The target is the addiction module toxin RelE, from unclassified Candidatus Micrarchaeota.

Target sequence: MSVKVKLVNEARDEYERLREETKLQTARGIGNSDEIRLPSSINRKAELLKSNPAYGDKIPRKLWPKELAAKYALTNLWRVELTNFWRMLYILKGDEVELLCFVLVISDHRRYDKLFGYKRR

Starting nanobody, numbered sequentially rather than by an antibody scheme: QVQLQESGGGLVQPGGSLRLSCAASGLISSIDYMSWYRQAPGKERELVATTFISVSLIQYADSVKGRFTISRDNAKNTVSLQMNSLKPEDTAVYYCNLYAYLEGEIDTYWGQGTQVTVSS

In silico complex, binder last:
């Protein structure tokens, strides 16, 4: 079984923003920051998902954000934690021959809580 | 498809030196960084050194600072690890690792490993 991990839409934009932030901080002489660690954390989790697509926590259907469920016509939703309290949300599509892991959201805990409609913490 | 080829491992006495090399072959659209990891028997794989491709940033594990030097040739997609003042504690299988990104797809590649043994 082949597993591919693809960042789409907002998740792709966020990952690319984090990569650019790493370049900017490094150019200013910063070599060890939370923003520099996030792309590496995402890369390691993508590797784990290629080996084990069910590595994350499966989110029960009753908890799916309505706008996300409608936008992507969800049939499943999964979550993995990243460094610095960030989260990655993904879905699995495919069969026993090829499985696609689409990463839909990469966000900090505040935006994550807002997406799920959780009250302030 | 990308393949990583490590070379340069072997047996050396304490205080000796070895130079590891890792060449990446195949189509690599955008390399983010290349790293060396090592794993001793019964232990977790640990990061040794990383060189970021798009910026002049190099990072080392504390245990190898001042003894190991990572270098790269971006035109050939090759990374080397010069290991000086080797200690028995450096005995491990050393793995080359590469991360690449293109248009939403994150790709990671590992070499098969090369054995480094430091003993009298």
């Amino acid at each position: 079984m082949s597993v591919k991990v693809k960042l789409v839409n907002e998740a792709r934009d966020e990952y690319e923003r984090l990569r650019e932030e790493t370049k900017l901080q490094t150019a200013r002489g910063i070599g060890n920051s939370d923003e520099i660690r996030l792309p590496s954390s995402i890369n390691r989790k993508a590797e784990l998902l290629k080996s084990n697509p069910a590595y994350g926590d499966k989110i029960p259907r009753k908890l799916w954000p309505k706008e996300l469920a409608a936008k992507y016509a969800l049939t499943n939703l999964w979550r993995v934690e990243l460094t610095n309290f960030w989260r990655m949300l993904y879905i699995l599509k495919g069969d026993e021959v090829e499985l696609l892991c689409f990463v839909l959201v990469i966000s900090d805990h505040r935006r994550y809580d807002k997406l799920f409609g959780y009250k302030r913490r | 498809q990308v393949q990583l080829q490590e070379s340069g491992g072997g047996l050396v006495q304490p205080g000796g030196s070895l130079r590891l090399s890792c060449a990446a072959s195949g189509l690599i659209s955008s390399i983010d960084y290349m790293s060396w990891y090592r794993q001793a028997p019964g232990k977790e794989r640990e990061l040794v050194a990383t060189t970021f491709i798009s910026v002049s940033l190099i990072q080392y594990a504390d245990s190898v600072k001042g003894r190991f030097t990572i270098s790269r040739d971006n035109a050939k997609n090759t990374v080397s690890l010069q290991m000086n003042s080797l200690k028995p504690e450096d005995t491990a299988v050393y793995y080359c690792n590469l991360y690449a990104y293109l248009e939403g797809e994150i790709d990671t590649y590992w070499g098969q490993g090369t054995q480094v043994t430091v003993s009298s």

All structures and outcomes here were computed, and none was confirmed by experiment.

## Variant 1: Y101F

Y101F, in the binder's CDR3, left predicted binding essentially unchanged. The tyrosine had rested against target helix residues Y15, E16 and R19, hydrogen-bonding to E16. Phenylalanine kept the packing without that bond, suggesting that the ring mattered more than its hydroxyl. The starting design remained the incumbent.

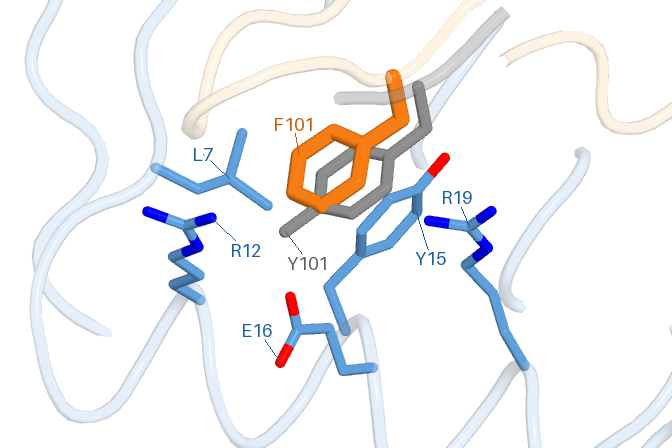
Y101F beside target Y15, E16 and R19, with the old side chain in gray, the new one in orange and target residues in blue. The close-ups each come from a single predicted structure, whose polar contacts are dashed; some don't hold up in repeat predictions, and the text doesn't count them.

## Variant 2: S54K

With S54K in CDR2, the design ranked higher and became the incumbent. Serine had only grazed target K23, whereas lysine brought a positive charge near target R19. That pairing would ordinarily be repulsive, so the contacts did not explain the gain.

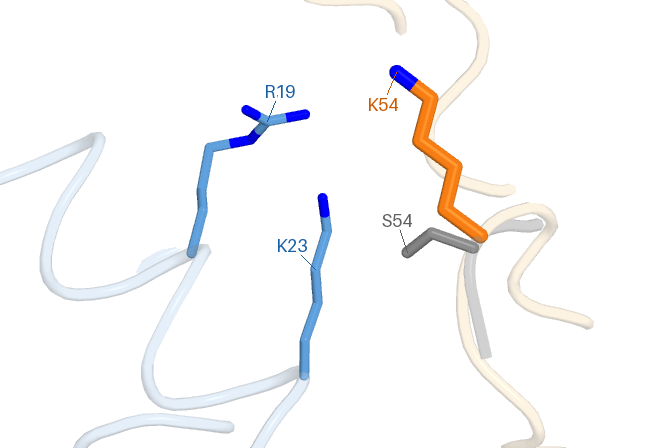
S54K with target R19 and K23.

## Variant 3: D32E, Y101F, G104F

Combining D32E in CDR1 with Y101F and G104F in CDR3 was predicted to destabilize the complex severely. Binder E32 preserved the salt bridge to target R19, and F104 kept the backbone hydrogen bond to target L7 while reaching R12. However, F101 left target E16 and R19 for L7 and Y15. Since Y101F alone had been tolerated, bulk replacing the glycine may have displaced the ring, although D32E could also have contributed. The changes were discarded.

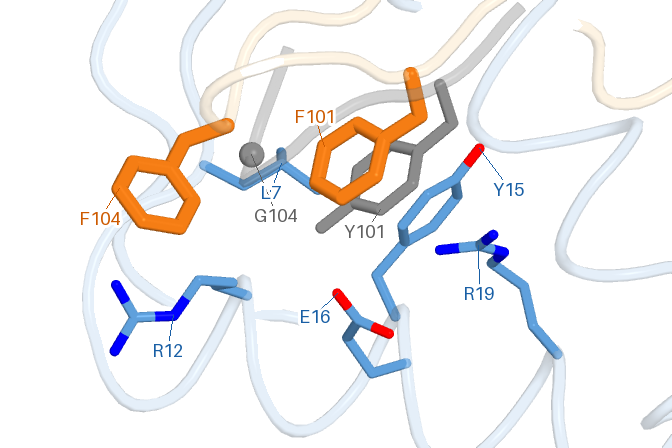
Y101F and G104F among target L7, R12, Y15, E16 and R19.

## Variant 4: T108F

The CDR3 change T108F gave a better predicted binder and was carried forward. Threonine had touched target E47, while phenylalanine lay across both E47 and K50. These charged side chains have hydrocarbon stems that a ring can cover. That probably outweighed the accompanying losses, which included binder D107's salt bridge and I106's backbone hydrogen bond to target K50.

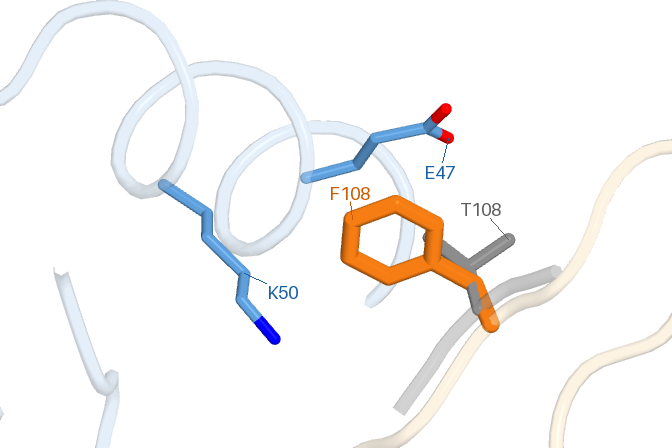
T108F against target E47 and K50.

## Variant 5: Y99D

Y99D, also in CDR3, underperformed the incumbent in silico and was dropped. Tyrosine had leaned on target N43 and hydrogen-bonded to E47; aspartate instead formed a salt bridge with target R19. CDR2 also rearranged, with binder F52 gaining target K23 and T26 while V55 lost T26. The new charge pairing apparently did not repay what was lost.

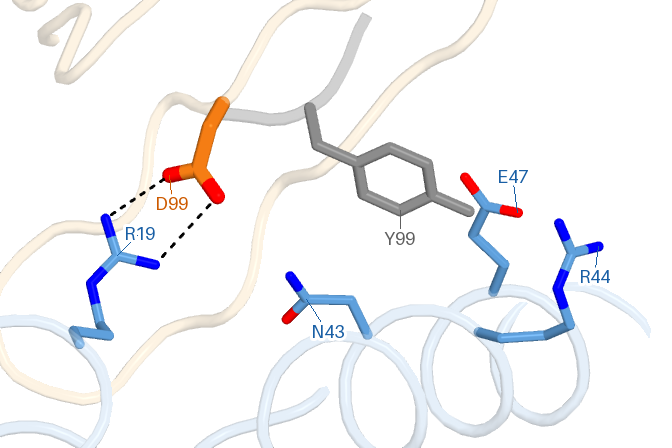
Y99D with target R19, N43, R44 and E47.

## Variant 6: Y33F

Predicted binding was sharply reduced by Y33F in CDR1, and the incumbent stood. Tyrosine had contacted target S40 and hydrogen-bonded to N43, but phenylalanine made no lasting contact. Binder I106 also lost target N43. The hydroxyl seemed to suit this polar patch, though the lost bond need not have been the cause.

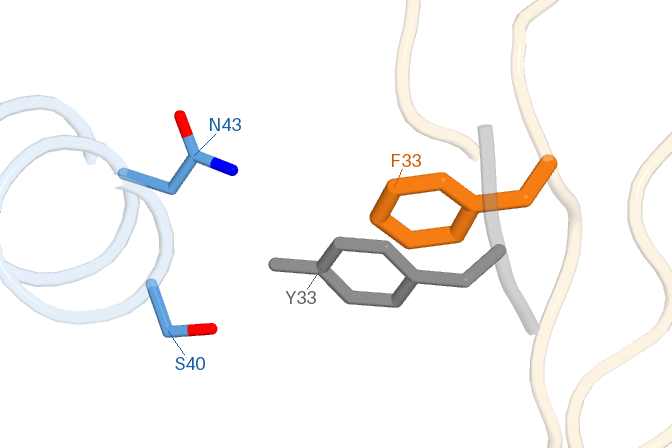
Y33F near target S40 and N43.

## Variant 7: V55S

V55S in CDR2 ranked far lower and was set aside. Valine had nestled against target K23 and T26, whereas the smaller, polar serine held neither. Farther away, binder Y99 lost its hydrogen bond to target E47, and I106 its contact with N43. In this background, valine may have helped seat the wider interface.

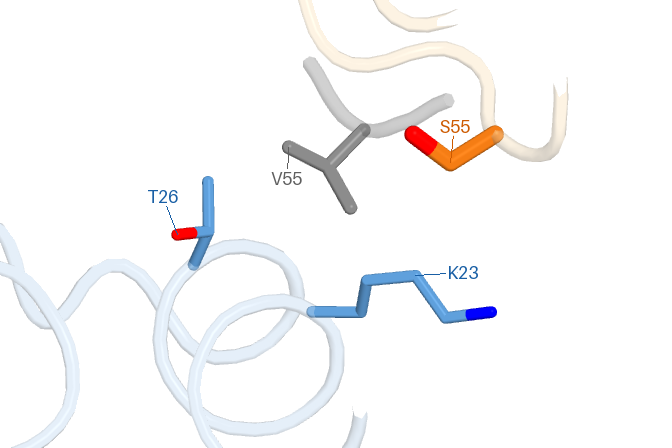
V55S beside target K23 and T26.

## Variant 8: Y33F, Y99D

Pairing Y33F with Y99D produced a much poorer predicted binder, which was not kept. Binder D99 gave up the tyrosine's bond to target E47, but hydrogen-bonded to N43 and formed a salt bridge with R44. Binder F33 only skimmed target S40 and N43. Each change had already ranked lower alone, and the aspartate's new partners did not rescue the pair.

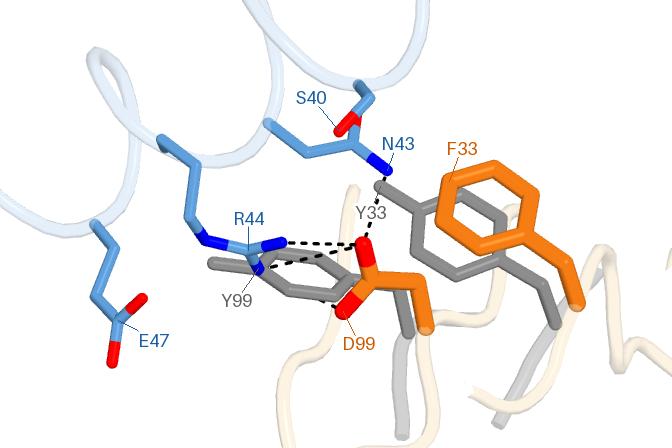
Y33F and Y99D with target S40, N43, R44 and E47.

## Variant 9: V55S, S56G

Together, V55S and S56G greatly reduced predicted binding, so neither was retained. Binder S55 kept target T26 but lost K23, and position 56 stayed off the target as either serine or glycine. Nearby, binder L57 lost target G31. Any flexibility added by glycine evidently failed to compensate.

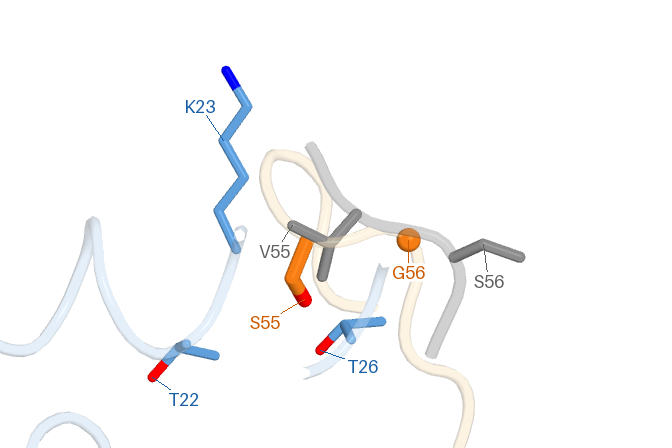
V55S and S56G near target T22, K23 and T26.

## Variant 10: Y33F, E103D

Y33F with the CDR3 change E103D ranked far below the incumbent and was discarded. Binder F33 again lacked the hydrogen bond to target N43. At binder position 103, glutamate had brushed target R12, while the shorter aspartate sat near the similarly negative target E16. Repulsion was plausible, but Y33F alone had already caused a large drop.

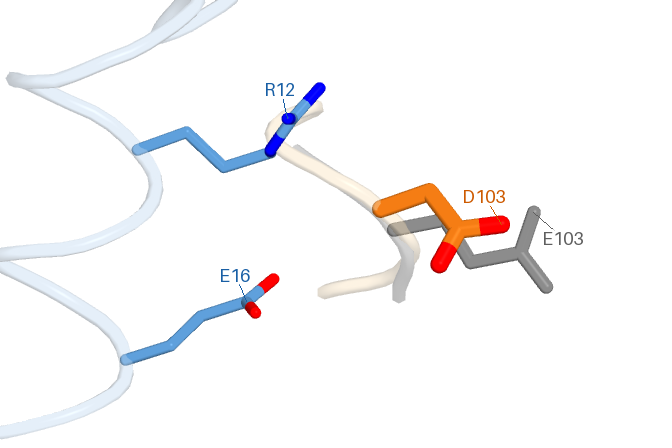
E103D with target R12 and E16.

## Variant 11: Y99D, A100T, E103D

The CDR3 combination of Y99D, A100T and E103D was predicted to stabilize the complex and became the incumbent. Binder D99 hydrogen-bonded to target N43 and paired with R44. D103 now formed a salt bridge and a backbone hydrogen bond with target R12, while T100, like the alanine, made no persistent contact. Binder F52 gained target T22 and I36, although Y33 lost its bond to N43.

Both aspartates had appeared in poorer variants. Here each met an arginine, perhaps helped by threonine shaping the loop, but no single change could be credited.

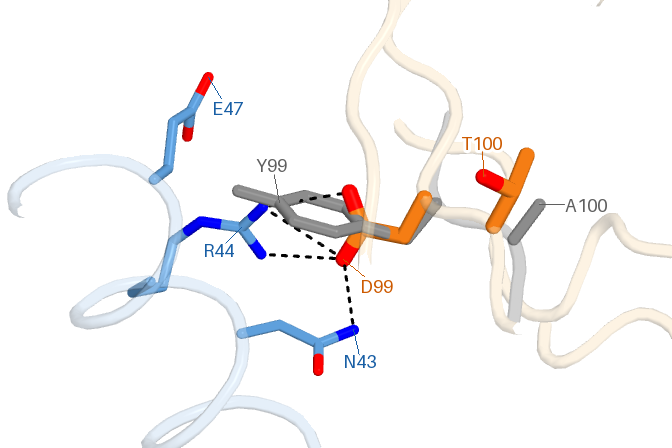
Y99D and A100T with target N43, R44 and E47.

## Variant 12: Y33F

On the new incumbent, Y33F underperformed badly in silico and was dropped. Phenylalanine actually made fuller contact with target P39, S40 and N43 than tyrosine had. Because Y33 no longer bonded to N43, losing that bond could not explain the penalty. The effect may have been indirect, as binder F52 lost target I36 and Q59 lost a hydrogen bond to the target G31 backbone.

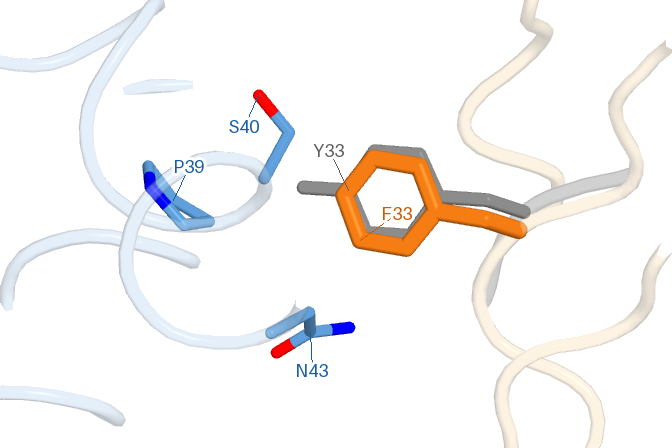
Y33F against target P39, S40 and N43.

## Variant 13: D32S, Y33F, V55S

D32S, Y33F and V55S together made a far poorer predicted binder, leaving the incumbent in place. Neutral S32 could not maintain the salt bridge to target R19. Binder F33 again lay against target P39, S40 and N43, and S55 held T26 without K23. With Y33F present, the cost of either serine could not be separated out.

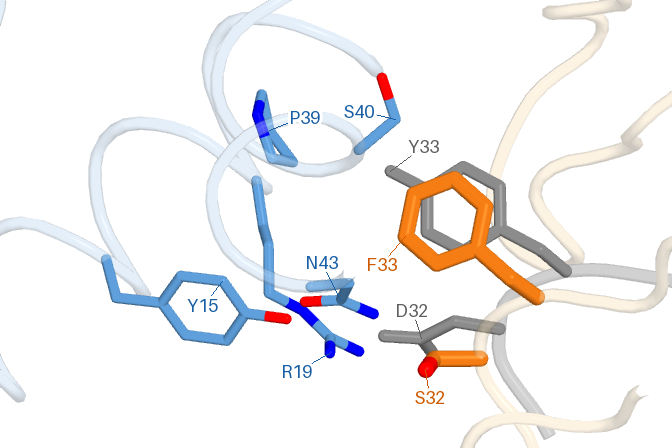
D32S and Y33F with target Y15, R19, P39, S40 and N43.

## Variant 14: I53V, V55S

The CDR2 pair I53V and V55S outperformed the incumbent in silico and replaced it. Binder position 53 had no regular target contact before or after. This time S55 kept both of the valine's partners, target K23 and T26, and binder F52 traded target I36 for K23. The smaller residue at 53 may have let the loop settle closer, but neither change was tried alone in this background.

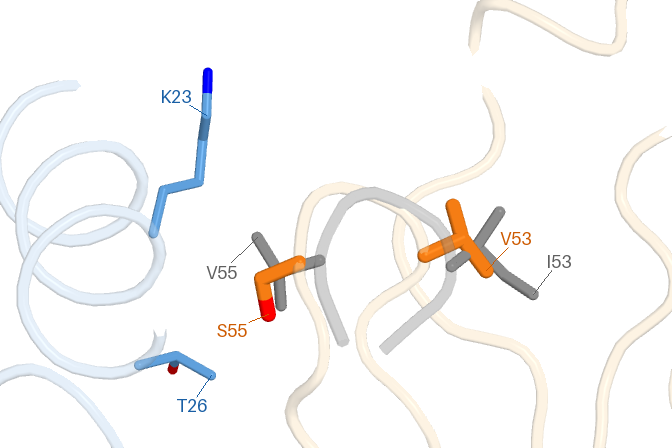
I53V and V55S beside target K23 and T26.

## Variant 15: N97F

N97F, at the base of CDR3, ranked much lower and was not adopted. Asparagine had lightly touched target R44, while phenylalanine found no stable partner. The binder moved on the target, with F52, S55 and L57 losing target T22, T26 and I36, respectively. The bulky ring probably disturbed how the loops were presented.

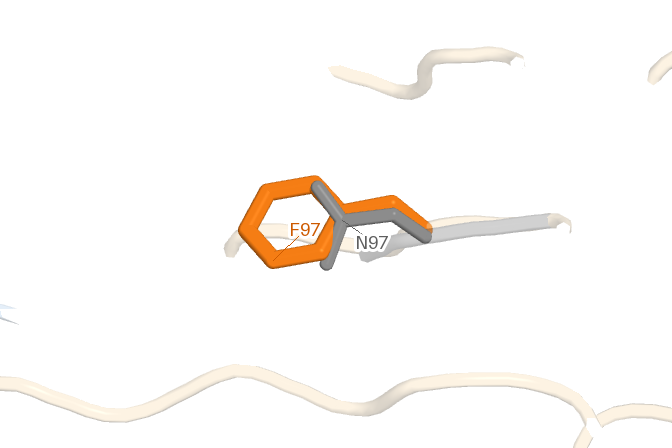
N97F, with the old binder laid onto the new pose and no target residue close enough to draw.

## What the target wants

Variant 14 was the best design, ranking far above the start with a confidently predicted interface. It carried I53V, S54K, V55S, Y99D, A100T, E103D and T108F.

Final sequence: QVQLQESGGGLVQPGGSLRLSCAASGLISSIDYMSWYRQAPGKERELVATTFVKSSLIQYADSVKGRFTISRDNAKNTVSLQMNSLKPEDTAVYYCNLDTYLDGEIDFYWGQGTQVTVSS

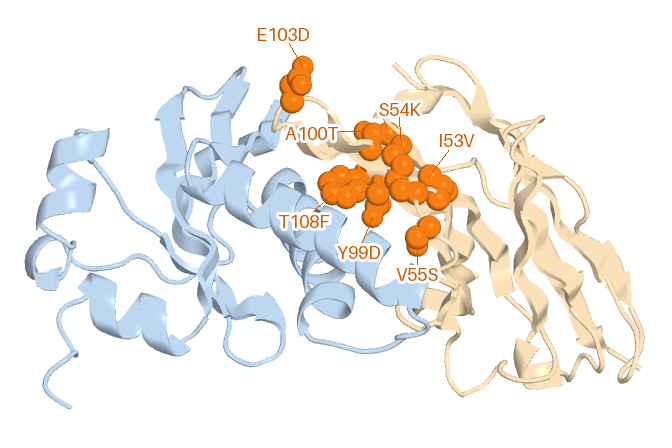
The final complex, with the target in pale blue, the binder in pale orange and side chains that differ from the start as orange spheres.

The predictions favored acidic binder residues facing the target's basic ones: D32 with R19, D99 with R44, D103 with R12, and D107, its salt bridge restored, with K50. They also favored rings over the helices, with tyrosine or phenylalanine at binder 101 covering target Y15, E16 and R19, F108 spanning N43 to K50, and framework W110 against E47. Binder G104 and I106 made backbone hydrogen bonds to target strand residues L7 and V5. In CDR2, F52, K54, S55 and L57 together covered target T22, K23, T26, G31 and I36.

The predictions argued against phenylalanine at binder 33, which ranked far lower in every variant containing it, against a bulky ring at 97 and, less certainly, against one at 104. Y99D and V55S ranked lower alone and were favored only alongside neighboring changes, so each is best judged with the rest of its loop.